The starting design was a 122-residue nanobody, modelled with all three of its CDR loops against the strands, loops and helices of a bacterial (S)-ureidoglycine aminohydrolase cupin domain-containing protein.

Target sequence: MGAGLMEASRAGRPAELPSMPLPEEEILEGVPDARCLFTAESADEGASAGFWSCDVGRYEFYFGYDEFVYLVEGELTVTEGERTFEMRPGDTAHFPQGCTTIWHVTKKMTKYFVARAPYDEE

Starting nanobody: QVQLQESGGGLVQAGDSLRLSCTTSGSGIKVYEGGWFRQAPGEEREFGASIYWWGSAHYADSVKGRFTISRDNAKNTVYLQMNSLKAEDTAVYYCAALVVRIGDTDDGEDYWGQGTQVTVSS

In silico complex, binder last:
Amino acid sequence: MGAGLMEASRAGRPAELPSMPLPEEEILEGVPDARCLFTAESADEGASAGFWSCDVGRYEFYFGYDEFVYLVEGELTVTEGERTFEMRPGDTAHFPQGCTTIWHVTKKMTKYFVARAPYDEE
Amino acid sequence: QVQLQESGGGLVQAGDSLRLSCTTSGSGIKVYEGGWFRQAPGEEREFGASIYWWGSAHYADSVKGRFTISRDNAKNTVYLQMNSLKAEDTAVYYCAALVVRIGDTDDGEDYWGQGTQVTVSS
């Protein structure tokens, strides 16, 4: 899919996102019912954007890429090592490539994300 | 039209290494989960390894520690680095991918490659 100058979604966030299950071994509590829609990709395919949603639960998530997040709805905490922070609608976050996190979703959440694939330095 | 193309198979001696590649081609697609299955003569196809687009990787016990799966999302390519090969690793290796389409609210679809032969001689 290639667009000249701009790609846009006129529908905005869909009412229901397609099912994208998490691996069972990464689910710690509940049934997250994870869903993901990719809405756009950069021309070199090095960056992708979309919506991710999850029901109440806890799960592990490893970031193999840089991710920038805007929380659209829900409530959750994210733990990395000994640090835990809370997110509520309107909050933003950045997850550097390589971080390993535990997500505890306390109200069904939806985030808008931009993920950037790793680059070779040179 | 989505197509999967494996490469990198061949004949090697026990203790050697091989690297398999699987490239998924198609317009406006992403590989949500890519992986490798293998089938030895007279046996059922068995799971080897898989990796999600965010980098989480999973392995069958028989290959843990010897095989490493990785990905290049910008190229829609999944790699299987096979080290310390043994005669029992002899099989046809099939790549498989769960492919999603950018902007499409339908669930993703599974695709399979045609297979590449790996033969490990003593």

Residues are numbered sequentially along each chain, without an antibody numbering scheme. Every structure and outcome here came from computation, and none was measured in an experiment.

The loops converged on the target's Phe38. From CDR1, Lys30 lay against that ring, forming a salt bridge to target Glu41 and a hydrogen bond to Ser48. CDR2 set Trp53 and Trp54 against a largely aromatic surface, while its His58 met the target's Pro23, Glu25 and Glu26. From CDR3, Val100 and Ile102 also touched Phe38, and Gly103 made a backbone-to-backbone hydrogen bond with it. This design was the first lead.

Under I29T+D106N, in trial 1, the predicted affinity did not appreciably move. Binder position 29 only grazed target Glu41 before and after, as position 106 did target Pro18. The binder's Ile102 lost its contact with Glu41 at no evident cost. The starting design remained the current lead.

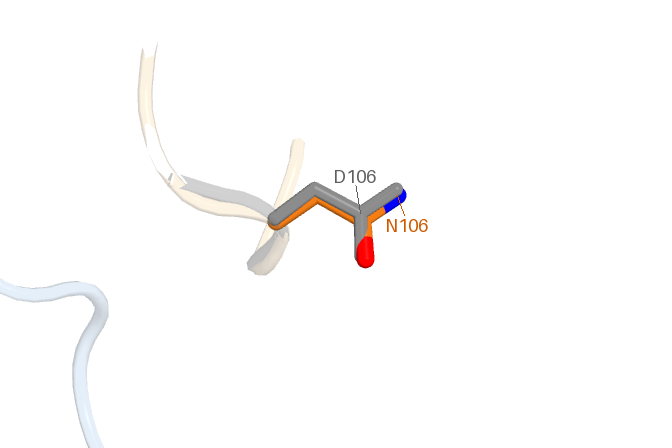
D106N, with no target residue near enough to draw; close-ups show the old side chain in gray, the new one in orange and target residues in blue. Here and below, any dashes link polar atoms that lie close in one sampled model; the description keeps to bonds found in a majority of the models.

With G103S+G108L, in trial 2, the modelled complex seemed more loosely bound. Ser103 kept the backbone bond to target Phe38 and added a hydrogen bond to the backbone of Thr39, while Leu108 settled against target Met20. Despite these and other gains, the binder's Trp53 lost target Phe113, and its His58 let go of Glu26. Those losses may have outweighed the additions, and neither replacement was kept.

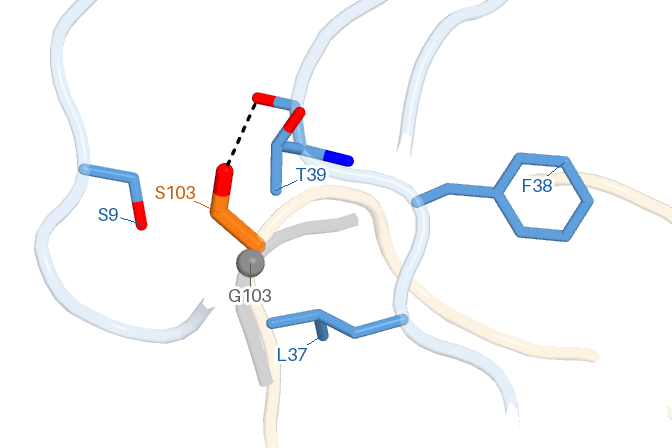
G103S beside target Leu37, Phe38 and Thr39.

Computationally, the binder carrying K30Y+G108L in trial 3 bound far less favorably than the current lead. The complex could not be placed reliably, leaving no new contacts to interpret. Tyrosine cannot reproduce lysine's salt bridge to target Glu41, and its ring may fit poorly beside Phe38, although G108L could share the blame. The pair was discarded.

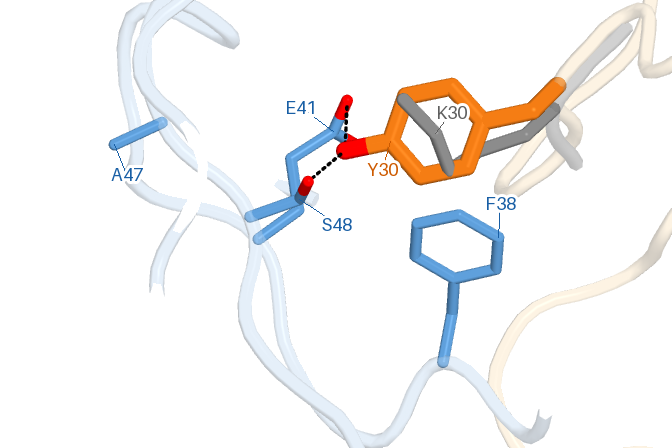
K30Y with target Phe38, Glu41, Ala47 and Ser48.

S27L+D107N, applied in trial 4, yielded a binder predicted to be about equivalent to the current lead, which stayed in place. Position 27 had no consistent contact with either side chain. Asn107 preserved the hydrogen bond that aspartate had made to the backbone of target Ser19, suggesting that this contact did not need a negative charge.

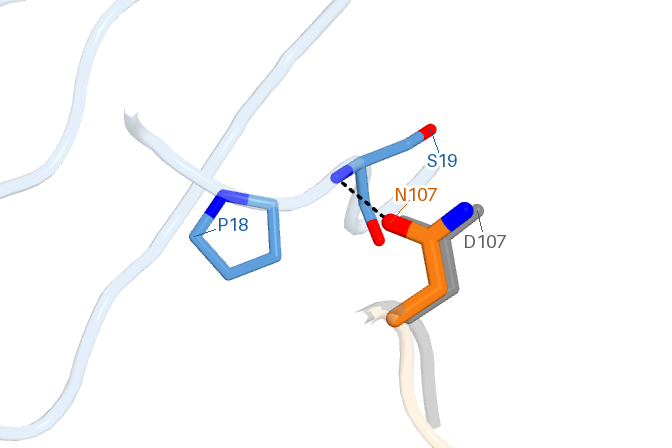
D107N next to target Pro18 and Ser19.

Trial 5 tested W53I+D107T on the target: a probable impairment of predicted binding. The binder's Trp53 had spanned target Phe38, Tyr65, Phe113 and Ala115, whereas the smaller isoleucine reached only Phe38. Thr107 gave up the hydrogen bond to target Ser19, and the binder's Lys30 lost its bond to Ser48. Removing a broad ring from an aromatic patch is a plausible cause, though its share was not isolated. The current lead stood.

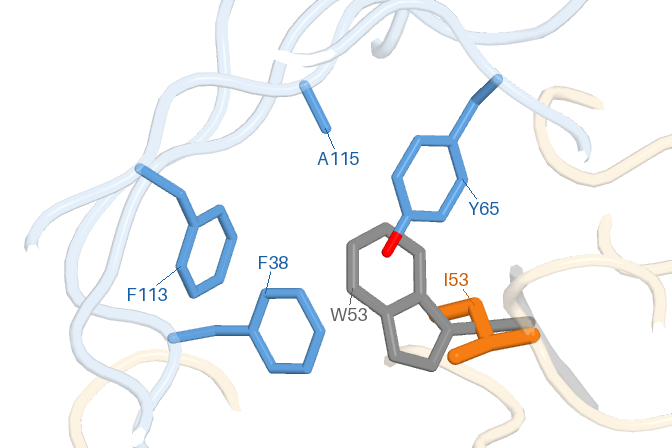
W53I among target Phe38, Tyr65, Phe113 and Ala115.

Under K30R+D107L, in trial 6, the computed affinity moved downward. Arg30 retained the salt bridge to target Glu41 and the hydrogen bond to Ser48, but no longer nestled against that serine. Leu107 touched target Ser19 with a side chain unable to hydrogen-bond. Either change could have been costly, and both were dropped.

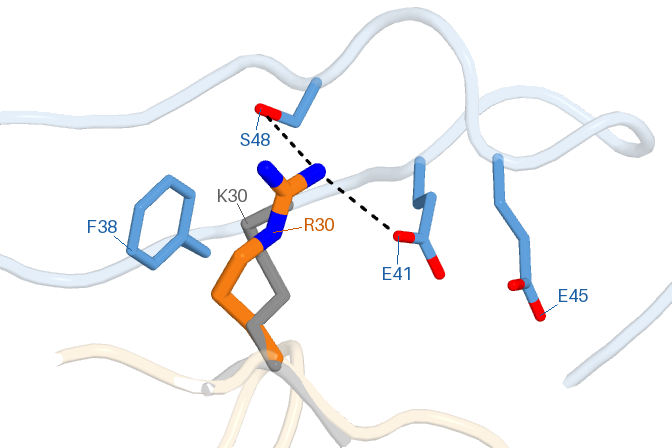
K30R with target Phe38, Glu41, Glu45 and Ser48.

With H58K+D104I, in trial 7, the complex seemed less tightly bound in the prediction. The binder's His58 had rested on target Pro23, Glu25 and Glu26, hydrogen-bonding to both glutamates. Lysine merely brushed Glu25, so a complementary charge apparently could not substitute for the ring's fit. Binder Trp54 also lost target Leu22, while position 104 stayed at the fringe of the interface. Neither replacement went forward.

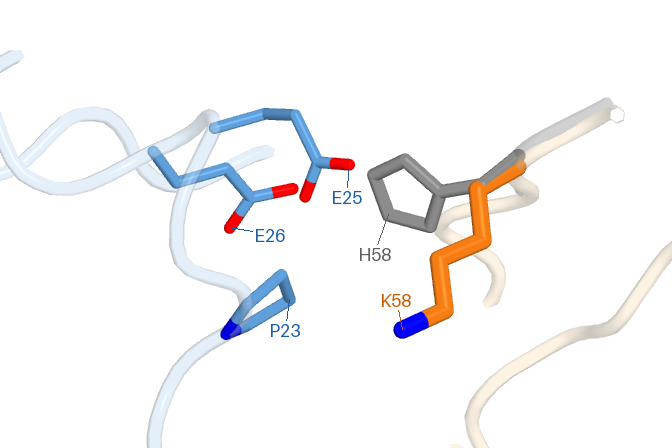
H58K alongside target Pro23, Glu25 and Glu26.

Computationally, the binder carrying G28R+D104Y in trial 8 bound comparably to the current lead. Arg28 formed a salt bridge with target Glu7 where glycine had made no lasting contact. Tyr104, like the aspartate before it, only skimmed target Pro18 and Leu37. Surface salt bridges often add little because water competes for both charges, which may have applied here. The starting design kept its place.

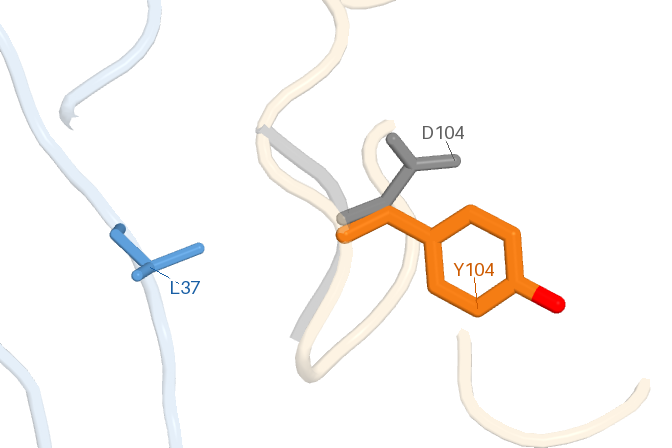
D104Y near target Leu37.

D107N+G108Y, applied in trial 9, yielded a binder predicted to hold the target more loosely. Tyr108 leaned on target Met20, but Asn107 no longer held the backbone of target Ser19. Since D107N had kept that bond in trial 4, the bulky replacement of Gly108 was the likelier culprit, perhaps because the loop needed glycine's flexibility. The pair was set aside.

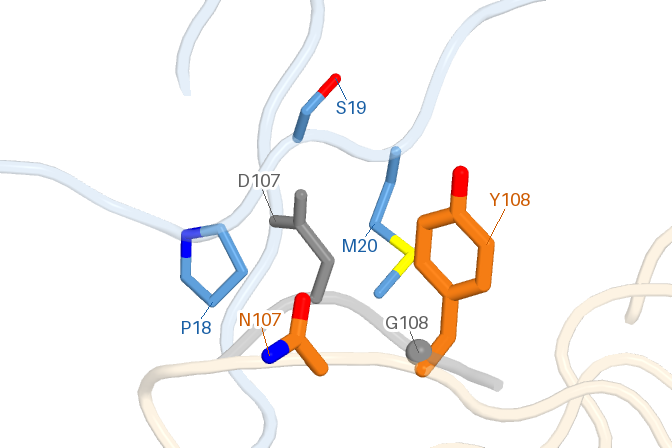
D107N+G108Y with target Pro18, Ser19 and Met20.

Trial 10 tested G28R+E33Y+R101L+D106E on the target: a probable improvement in predicted binding. Arg28 again paired with target Glu7, and Tyr33 lay against target Met20, where glutamate had found no stable partner. The binder's Tyr32 traded its hydrogen bond to the Met20 backbone for one to the backbone of target Cys36, and gained packing against Cys36 and Phe38. Binder Val100 lost Met20, Leu101 made no consistent contact, and Glu106 only grazed target Pro18.

Aromatic rings sit well against methionine, making Y33's new contact an appealing explanation, but no replacement could be credited alone. All four were carried forward as the current lead.

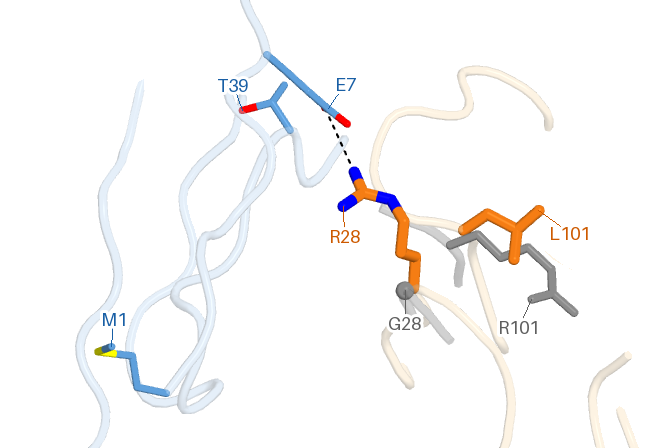
G28R+R101L with target Met1, Glu7 and Thr39.

Under G34A+S56R, in trial 11, the expected affinity fell. Arg56 exchanged serine's hydrogen bond to target Glu26 for salt bridges to Glu26 and Glu60. Ala34 did not engage the target, but nearby binder Tyr32 left Cys36 and Phe38 for the target backbone at Met20 and Pro21. The added methyl group may have disturbed CDR1 enough to outweigh the new charge pairs. The trial 10 design remained the current lead.

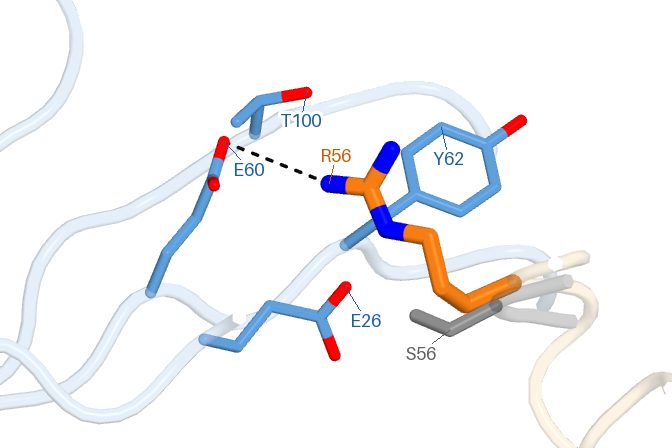
S56R among target Glu26, Glu60, Tyr62 and Thr100.

With K30R+G103I, in trial 12, the modelled complex seemed far more loosely bound. Arg30 kept lysine's contacts, and Ile103 retained the backbone bond to target Phe38 while touching Thr39. The binder's Tyr52 lost target Met20, but the contacts did not explain so large a drop. Strain from a branched residue in a glycine position is one possibility. Both replacements were rejected.

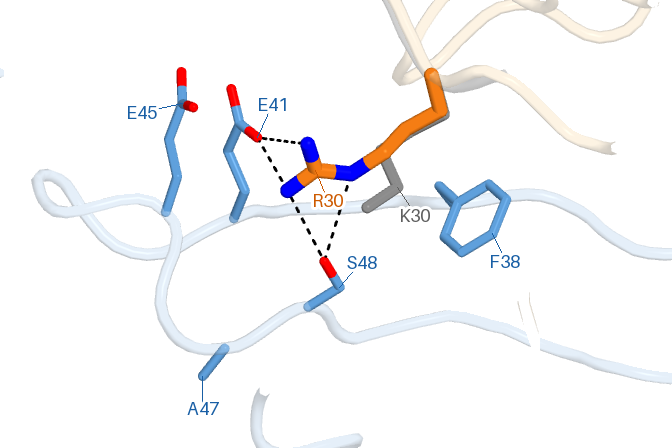
K30R beside target Phe38, Glu41, Glu45, Ala47 and Ser48.

Computationally, the binder carrying H58Y+E106D in trial 13 bound less favorably than the current lead. Like histidine, Tyr58 lay against target Pro23, Glu25 and Glu26 and hydrogen-bonded to Glu26. Restoring Asp106 left the same glancing contact with target Pro18. The contacts offered no explanation for the decline, and the current lead was unchanged.

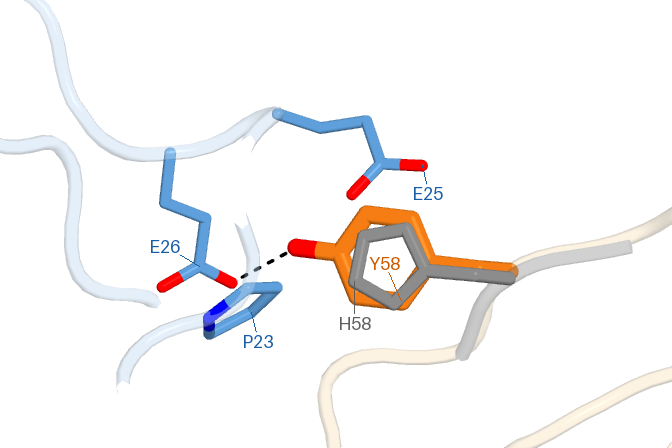
H58Y with target Pro23, Glu25 and Glu26.

I29V+Y52N, applied in trial 14, yielded a binder predicted to hold the target more tightly. Position 29 had no stable contact either way. Asn52 surrendered tyrosine's packing against target Met20 and Pro23 and scarcely reached Glu26. Elsewhere in the binder, however, Tyr33 gained a hydrogen bond to the backbone of target Pro21, Trp54 gained one to target Glu67, and Trp53 met target Ser48.

Some CDR2 packing against the target's Phe113, Leu22 and Pro23 was lost, but the smaller residue at 52 may have let neighboring rings settle better overall. Both replacements joined the current lead.

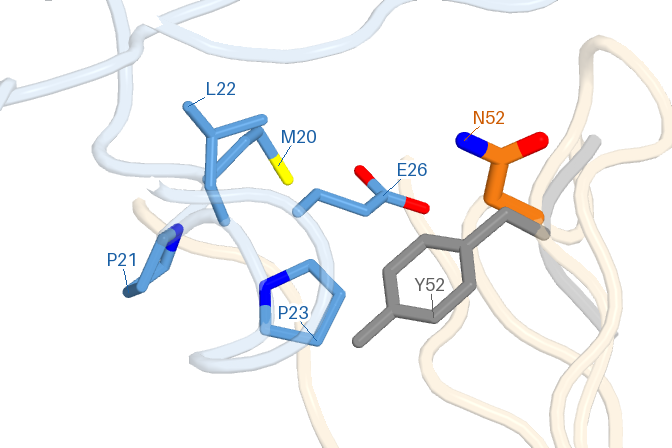
Y52N near target Met20, Pro21, Leu22, Pro23 and Glu26.

Trial 15 tested S56R+L98Y on the target: a probable improvement in computed binding. Arg56 replaced serine's hydrogen bond with packing along target Glu26 and Tyr62 and a salt bridge to Glu60. Where leucine had lacked a regular partner, Tyr98 rested on target Ser19 and hydrogen-bonded to its backbone. The binder's Val100 also reached target Pro18, and its Asp107 formed a salt bridge with target Arg35.

S56R had been part of a losing pair in trial 11, so the difference presumably lay in the accompanying replacement or the altered lead. This time both replacements were kept.

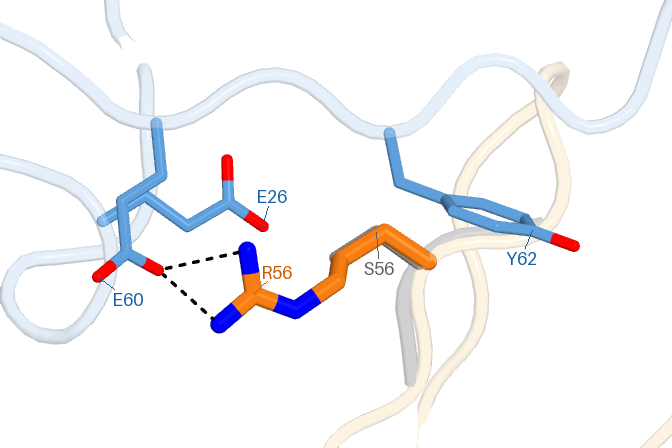
S56R beside target Glu26, Glu60 and Tyr62.

That design was the best overall, carrying G28R+I29V+E33Y+Y52N+S56R+L98Y+R101L+D106E. It was predicted to bind far better than the starting nanobody, and its interface was modelled with confidence.

Final nanobody: QVQLQESGGGLVQAGDSLRLSCTTSGSRVKVYYGGWFRQAPGEEREFGASINWWGRAHYADSVKGRFTISRDNAKNTVYLQMNSLKAEDTAVYYCAAYVVLIGDTEDGEDYWGQGTQVTVSS

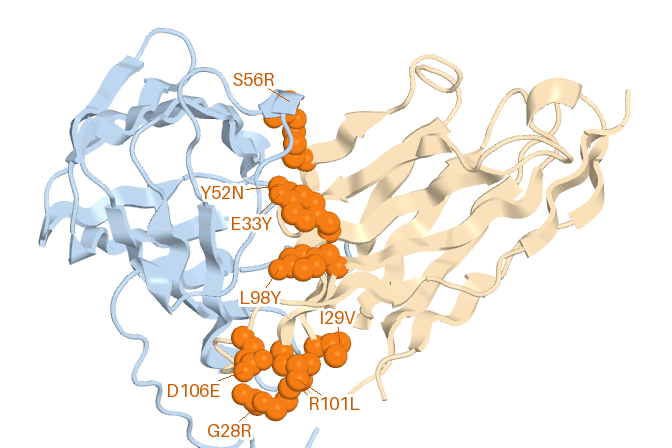
The whole final complex, with the target in pale blue, the binder in pale orange and side chains that differ from the start as orange spheres.

For this target, the predictions favored a binder that covered Phe38, Met20 and the nearby aromatic surface with large hydrophobic side chains. The binder's Tyr32, Tyr33, Trp53, Trp54 and Ile102 did that work. A smaller polar residue at binder position 52 appeared to suit this cluster, although it was only tested alongside I29V.

Around that center, the favored design matched the target's charges, pairing binder Lys30 with Glu41, Arg28 with Glu7, Arg56 with Glu60 and Asp107 with Arg35. It kept His58 against target Glu25 and Glu26. It also held the target's backbone through hydrogen bonds, from binder Tyr32 to Cys36, Tyr33 to Pro21, Gly103 to Phe38, and both Tyr98 and Asp107 to Ser19.

The predictions disfavored designs that replaced the binder's Lys30 or His58, shrank Trp53, lost the hydrogen bond at position 107, or put side chains on Gly34, Gly103 or Gly108. Each warning came from paired replacements, so none proves a single position responsible. Together they suggest preserving the aromatic center, its polar anchors and those glycines, since extra contacts did not by themselves bring tighter predicted binding.